Fitting a nanobody to a DUF309 protein

The target, a DUF309 domain-containing protein from Planctomycetota, poses a problem of mixed chemistry. Its helices and neighbouring loops set aromatic rings and histidines among acidic and basic side chains, so a binder has to cover greasy surface without stranding charges away from water. Every structure and binding outcome described here is computed, not measured.

Target sequence: MPEDPRYLHGISLFNEQYFFDAHDSWEDLWADTRDGDRQFYQALINAAVALYHWRNDNKKGARHVYSYFTERAPRYPSWHHGLNLGKLRDEMAALFARLEADVFEAAAVPKLETEGLEIPEAKPHEEM

Starting nanobody: EVQLVESGGGLVQPGGSLRLSCTASGMIRGIIAMGWYRQAPGNQRELAATIDFGGITDYADSVKGRFTISRDKNTVYLQMNSLKPEDTAVYYCHLKLRRSVDSSADYWGQGTQVTVSS

Co-folded model of the target and the binder:
């Protein structure tokens, strides 16, 4: 079964560090999801939102949202829907362990590893 | 153009409740946060409550436990319970709207009066 385009586009947006847009794409999918993957998409949303807050100098918000990611992500296998969630969990943990001491550095942000997916070009919603 | 329409203010006795609402219309794309600020006579405008695009809320210490902010699409609500005279103020709807990947703009309503008096 092919994956939902909103899932795939969110991955592309995340990897280009368009965190608000990634959240937006995945939230649209999440709103239509009623099965066990609802919280998987929410975990991805949490990762994007936490990074958005950190980049925008809101460490308190980043910490808060990251805690939701840590609750949800472990409920799923390391590889799920063609995405290496295990790698994401490990990299986010390493990154957020330094939240209080470090400033946001784009080079340290995880890239989502995928297998068997056709990842579209990232097309964020720009102003007008 | 962006417009904010507030409603729900009024006169209420101490201990009473009011529900404020604010709807954003126009070219609404990428709401970062919505919330309520208040200004009493002689004071600076101050935060009462906010809710961001991730659903994270923040409240002034003086209203915690009594006020609840919520949002449905382009409408933000403030449920105000156990109102006190010190809650008397003009309440302004606030919208933080995304403009680009790294920038935003703030928009404000015209304000609605809340008066808590015996």
């Amino acid at each position: 079964m092919p994956e939902d385009p909103r899932y795939l586009h969110g991955i592309s947006l995340f990897n280009e560090q368009y965190f608000f847009d990634a959240h937006d794409s995945w939230e649209d999918l999440w709103a239509d999801t009623r099965d066990g993957d609802r919280q998987f998409y929410q975990a991805l949303i949490n990762a994007a939102v936490a990074l958005y807050h950190w980049r925008n100098d809101n460490k308190k918000g980043a910490r808060h949202v990251y805690s939701y990611f840590t609750e949800r992500a472990p409920r799923y296998p390391s590889w799920h829907h063609g995405l290496n969630l295990g790698k994401l969990r490990d990299e986010m943990a390493a990154l957020f362990a330094r939240l209080e001491a470090d400033v946001f550095e784009a080079a340290a942000v995880p890239k989502l590893e995928t297998e068997g997916l056709e990842i579209p070009e990232a097309k964020p919603h720009e102003e007008m | 153009e962006v417009q904010l329409v507030e409603s729900g203010g009024g006169l209420v006795q101490p201990g009473g409740s009011l529900r404020l609402s604010c709807t954003a219309s126009g070219m609404i794309r990428g709401i970062i946060a919505m919330g309520w600020y208040r200004q009493a006579p002689g004071n600076q405008r101050e935060l009462a409550a906010t809710i961001d695009f991730g659903g994270i809320t923040d409240y002034a210490d003086s209203v915690k436990g009594r006020f609840t902010i919520s949002r449905d699409k382009n409408t933000v609500y403030l449920q105000m319970n156990s109102l006190k005279p010190e809650d008397t103020a003009v309440y302004y709807c606030h919208l933080k709207l995304r403009r680009s990947v790294d920038s935003s703009a703030d928009y404000w309503g015209q304000g609605t009066q809340v008066t808590v008096s015996s």

Residues are numbered sequentially along each chain, not by an antibody scheme. Each trial makes its substitutions in the template, the best design so far, and is compared with it.

1. Q: In the binder's CDR2, D58 has no steady contact with the target. Is D58->E likely to hurt the interaction? A: No, predicted binding stays about the same, and the template is unchanged. E58 finds no steady partner either. The substitution keeps the charge and adds one methylene, which probably matters little for a side chain that is not engaged.

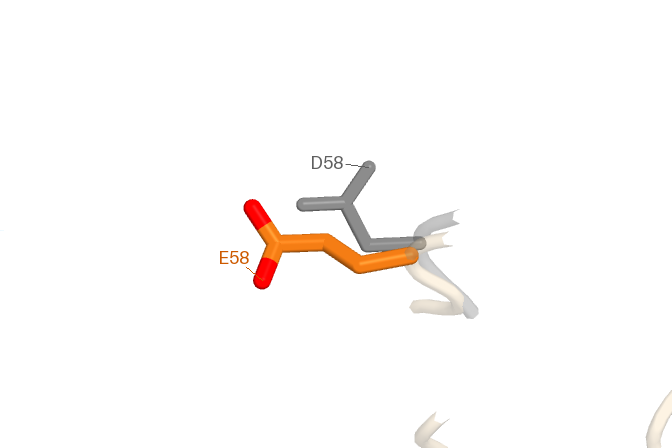
Binder D58->E, with no target residue near enough to draw; close-ups show the old side chain in gray, the new one in orange and target residues in blue. These views use one predicted model apiece and draw its polar contacts as dashes; some don't hold up in repeat predictions, and the text doesn't count them.

2. Q: Binder G30 in CDR1 grazes target F20, and S100 in CDR3 grazes target E126. Would G30->I with S100->P be a gain or a loss? A: A large predicted loss, so the template stays. The complex cannot be modelled with confidence. Branched isoleucine and cyclic proline both restrict the backbone and might distort their loops, but either could be responsible.

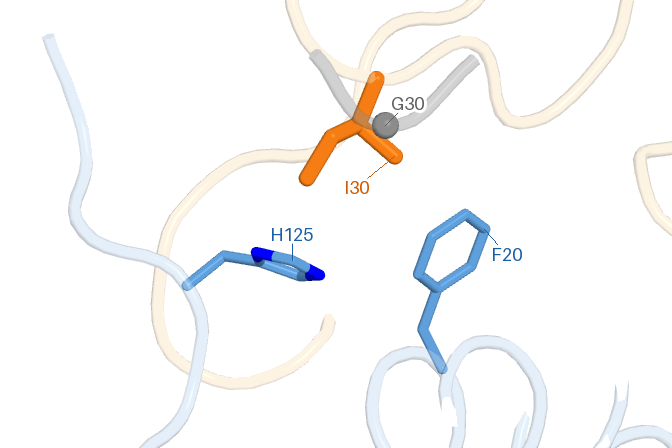
Binder G30->I beside target F20 and H125.

3. Q: Binder M27 in CDR1 rests against target M128. Does M27->G damage the interface? A: No, predicted binding holds about level, and the template keeps M27. Glycine makes no steady contact. Binder V101 picks up target P124, while binder I56 leaves target Y68 and binder D102 loses its salt bridge to target R55. The methionine contact seems dispensable, perhaps because it involves the very end of the target chain.

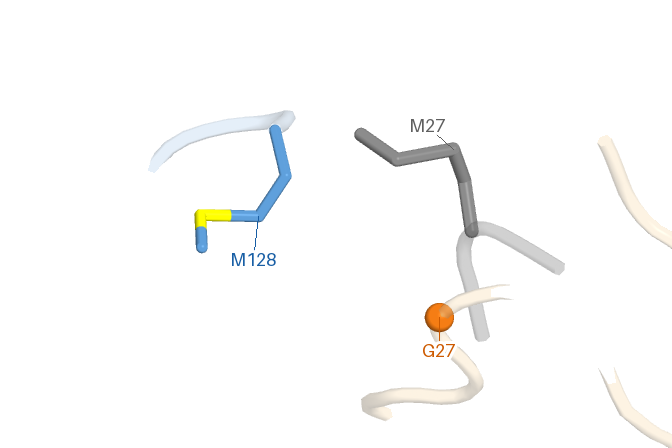
Binder M27->G beside target M128.

4. Q: In CDR1, binder I31 brushes target F20, while I32 packs against target F20 and Y52. Are I31->F and I32->W together likely to hurt? A: Yes, predicted binding suffers, and neither is kept. W32 has the same partners, and F31 only skims target F20, H23, D24 and E27. The binder shifts: its R29 and the backbone of G30 engage target D24, and its I56 trades target Y68 for H53. It loses the hydrogen bond from its D52 to target H53 and the salt bridge from its R98 to target D21. The added bulk may push it out of position.

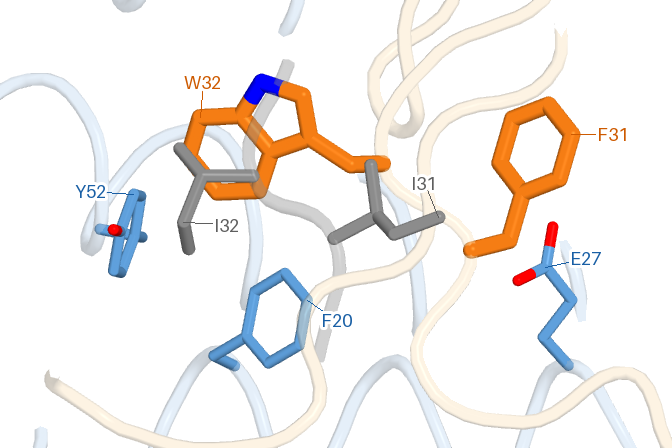
Binder I31->F and I32->W with target F20, E27 and Y52.

5. Q: Binder G54 in CDR2 lies just within reach of target V49. Would G54->D be a gain or a loss? A: A predicted loss, and G54 stays. No reliable docked arrangement emerges. A carboxylate beside a hydrophobic valine may be costly to strip of water, or the loop may need glycine's small size and flexibility.

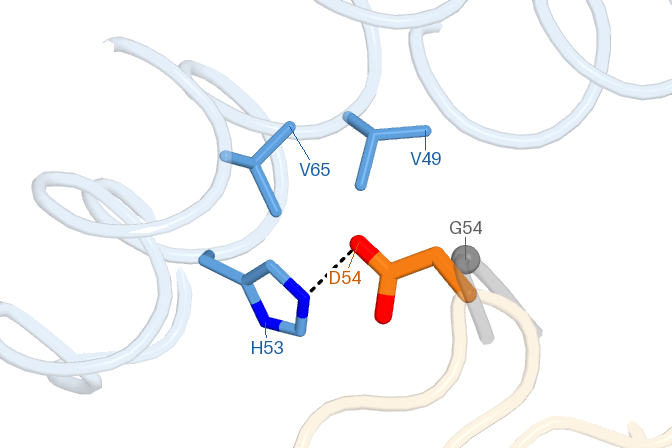
Binder G54->D near target V49, H53 and V65.

6. Q: Binder R98 in CDR3 lies against target F20, forms a salt bridge with D21 and hydrogen-bonds to the backbone of H125. Does R98->H damage the interface? A: No, binding is predicted to be about the same, and the template retains R98. H98 packs against target F20 and H125 and hydrogen-bonds to D21, though the bridge from binder D102 to target R55 lapses. A flat, polar side chain apparently can serve here without a full positive charge.

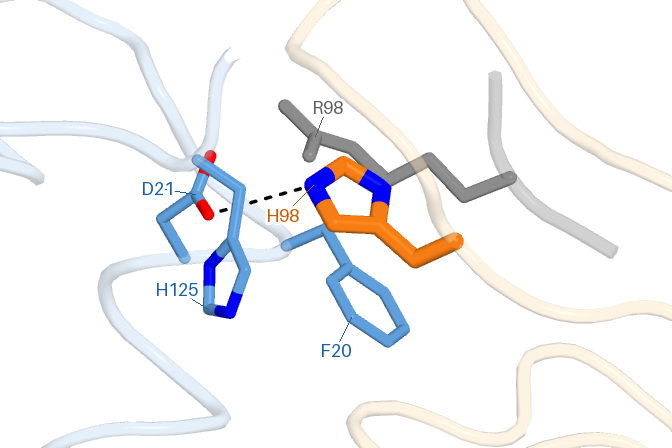
Binder R98->H among target F20, D21 and H125.

7. Q: In CDR2, binder F53 nestles among target F20, H23, V49 and Y52, and I56 lies against target H64, V65 and Y68. Are F53->A and I56->S likely to hurt? A: Yes, predicted binding is far worse, and both are discarded. The model gives no trustworthy placement. Both substitutions remove nonpolar surface that covers the target's helices, a plausible cause, although their shares cannot be separated.

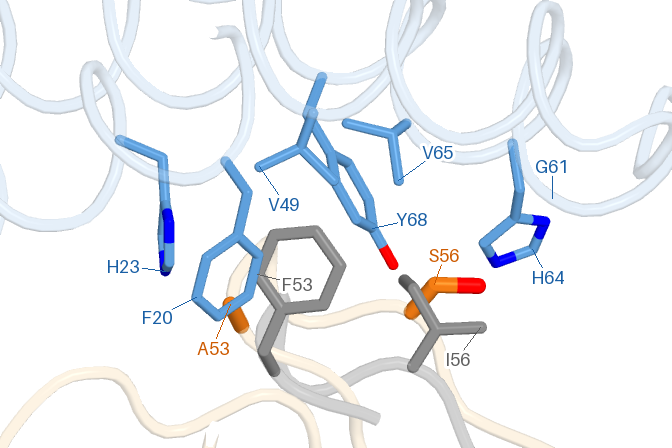
Binder F53->A and I56->S with target F20, H23, V49, G61, H64, V65 and Y68.

8. Q: In CDR1, binder R29 lightly touches target H125 and E126, and I31 lightly touches target F20. Would R29->K with I31->Q be a gain or a loss? A: A predicted loss, leaving the template as it is. The binder's position becomes uncertain. Such faint original contacts do not explain the result; an effect on loop shape is possible.

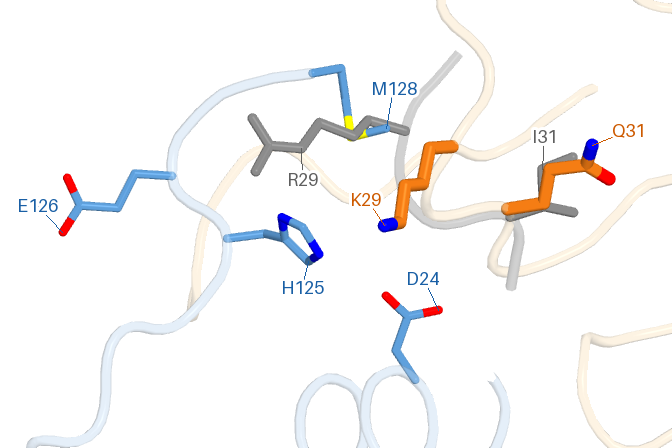
Binder R29->K and I31->Q near target D24, H125, E126 and M128.

9. Q: Binder D52 in CDR2 packs against and hydrogen-bonds to target H53, while binder S100 grazes target E126. Do D52->H and S100->G damage the interface? A: No, they are predicted to benefit binding, and both enter the template. Binder H52 lies against target H53 without the hydrogen bond, and G100 has no steady contact. Binder I56 moves from target H64 and Y68 to H53 and G61, and binder I32 leaves target F20. A ring may be easier to bury than a carboxylate, or glycine may relax CDR3; neither substitution is tested alone.

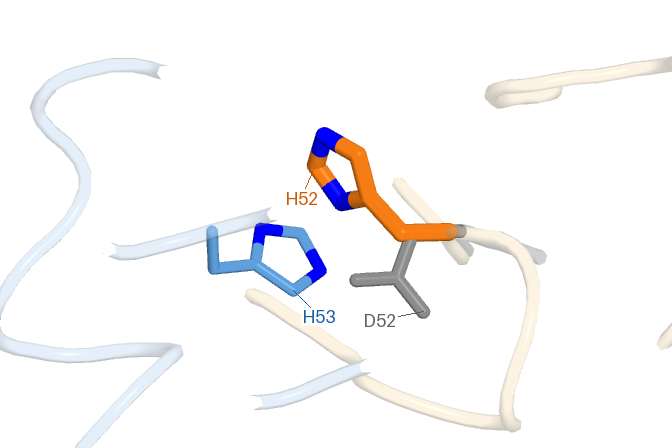
Binder D52->H beside target H53.

10. Q: In this template, binder D58 forms a salt bridge with target K60, and binder D102 in CDR3 forms one with target R55. Are D58->E and D102->K likely to hurt? A: Yes, binding is expected to weaken, so both aspartates stay. Neither new residue holds a steady contact, although binder I32 regains target F20 and binder R99 makes a backbone hydrogen bond with target E127. Glutamate may fit the lysine less well, and K102 may be repelled by the arginine. The D102 bridge also disappears in trials 3 and 6 at no evident cost, so its loss alone is an unlikely explanation.

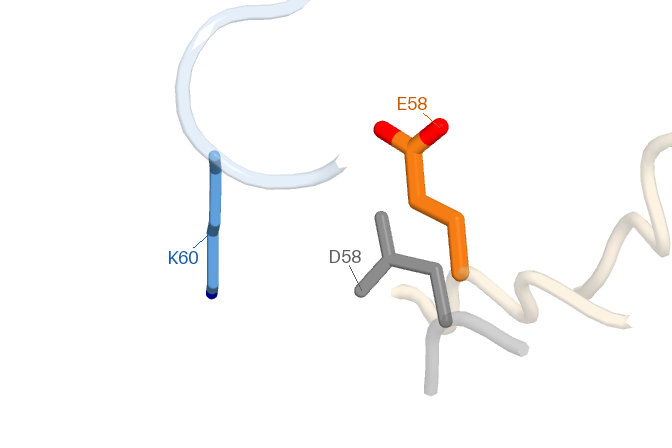
Binder D58->E beside target K60.

11. Q: Binder G30 grazes target F20, and binder I56 now packs against target H53, G61 and V65. Would G30->R with I56->Y be a gain or a loss? A: A predicted gain, and both are carried forward. R30 lies against target F20 and H125 and hydrogen-bonds to H125. Y56 keeps isoleucine's partners and adds target H64. Binder I32, D58 and R99 also gain packing with target F20, K60 and E127, respectively. Both larger side chains probably cover surface that was left open, though the credit cannot be divided.

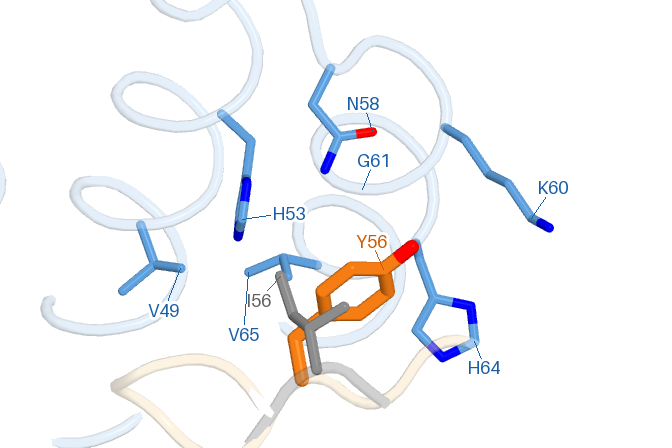
Binder I56->Y with target V49, H53, N58, K60, G61, H64 and V65.

12. Q: Binder Y56 spans target H53, G61, H64 and V65. Does Y56->N damage the interface? A: Yes, predicted binding suffers greatly, and Y56 stays. N56 keeps only target V65. Binder R99 loses its packing with target E127, and a new salt bridge from binder R30 to target D21 does not compensate. This single substitution suggests that the patch needs a large, mostly nonpolar side chain, consistent with the serine in trial 7.

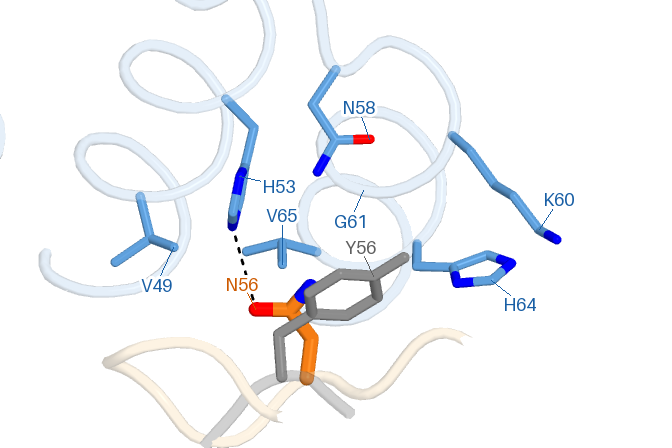
Binder Y56->N with target V49, H53, N58, K60, G61, H64 and V65.

13. Q: Binder I31 brushes target F20, and binder F53 sits among target F20, H23, V49 and Y52. Are I31->L and F53->L likely to hurt? A: Yes, predicted binding is worse, and the template stands. L31 still only brushes F20, while L53 keeps the same neighbours and adds a backbone hydrogen bond to target H53. Binder R30 trades its hydrogen bond to target H125 for a salt bridge to D21, and binder I32 and H52 lose their packing with target F20 and H53, respectively. Leucine may fill this aromatic hollow less well than a ring, but the change at 31 could also contribute.

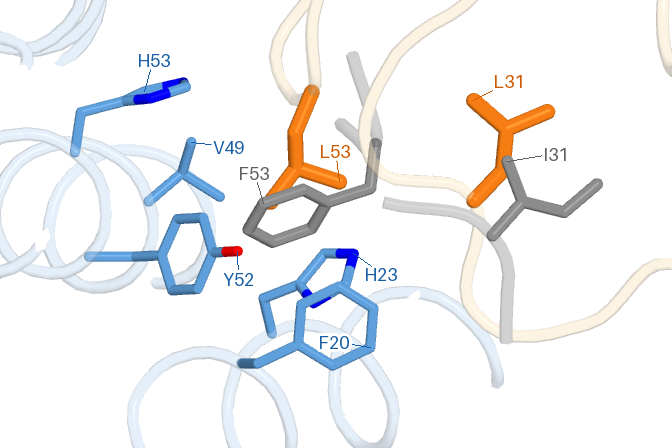
Binder F53->L and I31->L with target F20, H23, V49, Y52 and H53.

14. Q: Binder R30 packs against target F20 and H125 and hydrogen-bonds to H125. Would R30->Y be a gain or a loss? A: A predicted gain, and Y30 joins the template. Tyrosine preserves these contacts, while binder I32 gains packing with target Y52 and binder R98 with target H125. A rigid ring that can still hydrogen-bond probably suits these aromatic neighbours better than a flexible, charged chain.

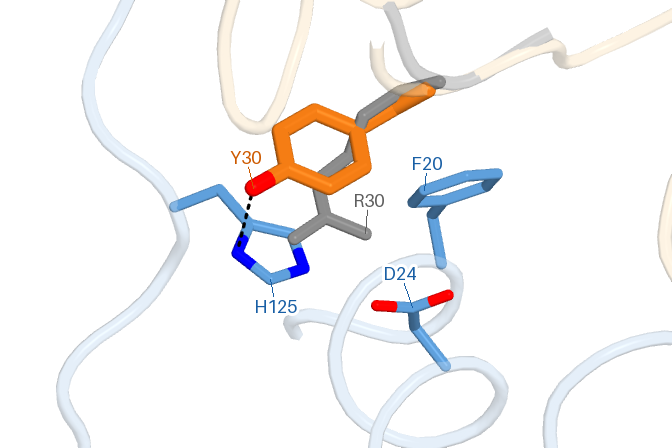
Binder R30->Y among target F20, D24 and H125.

15. Q: Binder Y59 in CDR2 makes only glancing contact with target K60. Does Y59->R damage the interface? A: Yes, predicted binding falls sharply, and Y59 stays. R59 has no steady target contact, and the bridge from binder D102 to target R55 is lost. These changes hardly explain so large a drop. Extra positive charge near target K60 may be unfavorable, or tyrosine may support the nanobody's own structure.

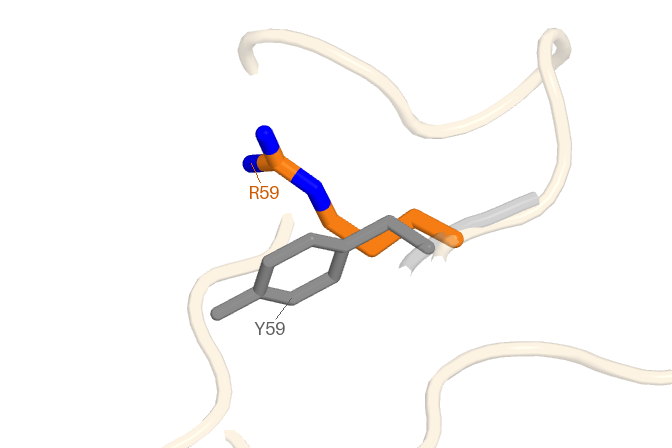
Binder Y59->R, with no target residue near enough to draw.

16. Q: Binder F53 contacts target F20, H23, V49 and Y52, and binder G54 now skims target H23 and E27. Are F53->G and G54->Q likely to hurt? A: Yes, predicted binding is far worse, and neither is adopted. No dependable complex is obtained. Removing the ring presumably empties the hollow, while glutamine may crowd the loop. Both ideas fit earlier results at these positions, and the pair does not distinguish them.

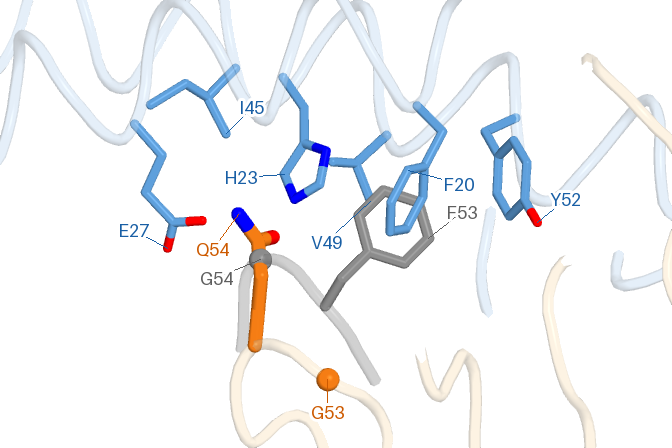
Binder F53->G and G54->Q with target F20, H23, E27, I45, V49 and Y52.

The best design is the template from trial 14, carrying G30->Y, D52->H, I56->Y and S100->G. Its interface is modelled with confidence, and its predicted binding is far better than that of the starting nanobody.

Final sequence: EVQLVESGGGLVQPGGSLRLSCTASGMIRYIIAMGWYRQAPGNQRELAATIHFGGYTDYADSVKGRFTISRDKNTVYLQMNSLKPEDTAVYYCHLKLRRGVDSSADYWGQGTQVTVSS

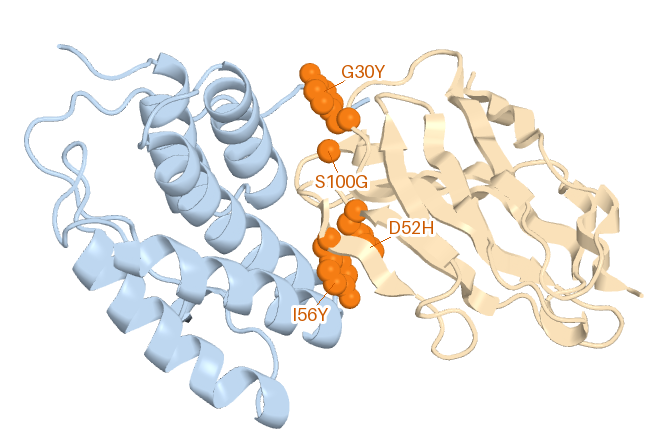
The final complex, with the target in pale blue, the binder in pale orange and side chains that differ from the start as orange spheres.

The predictions favor a binder that meets this target's rings with rings of its own. The clearest cases are binder Y30, packing against target F20 and H125 with a hydrogen bond to the latter, and binder Y56, covering target H53, G61, H64 and V65. Between them, they favor keeping binder F53 among target F20, H23, V49 and Y52, binder I32 against target F20 and Y52, and binder H52 against target H53, although these positions are tested only in paired substitutions.

Around this core, the favored design places binder aspartates at 58 and 102 opposite target K60 and R55. Binder position 98 accepts arginine or histidine, either of which can lie on target F20 and bond to D21.

The predictions disfavor a small polar residue at binder position 56, aspartate in place of G54 and arginine in place of Y59. With less certainty, they also disfavor shrinking binder F53, enlarging I31 and I32 together, proline at 100 and a positive charge at 102.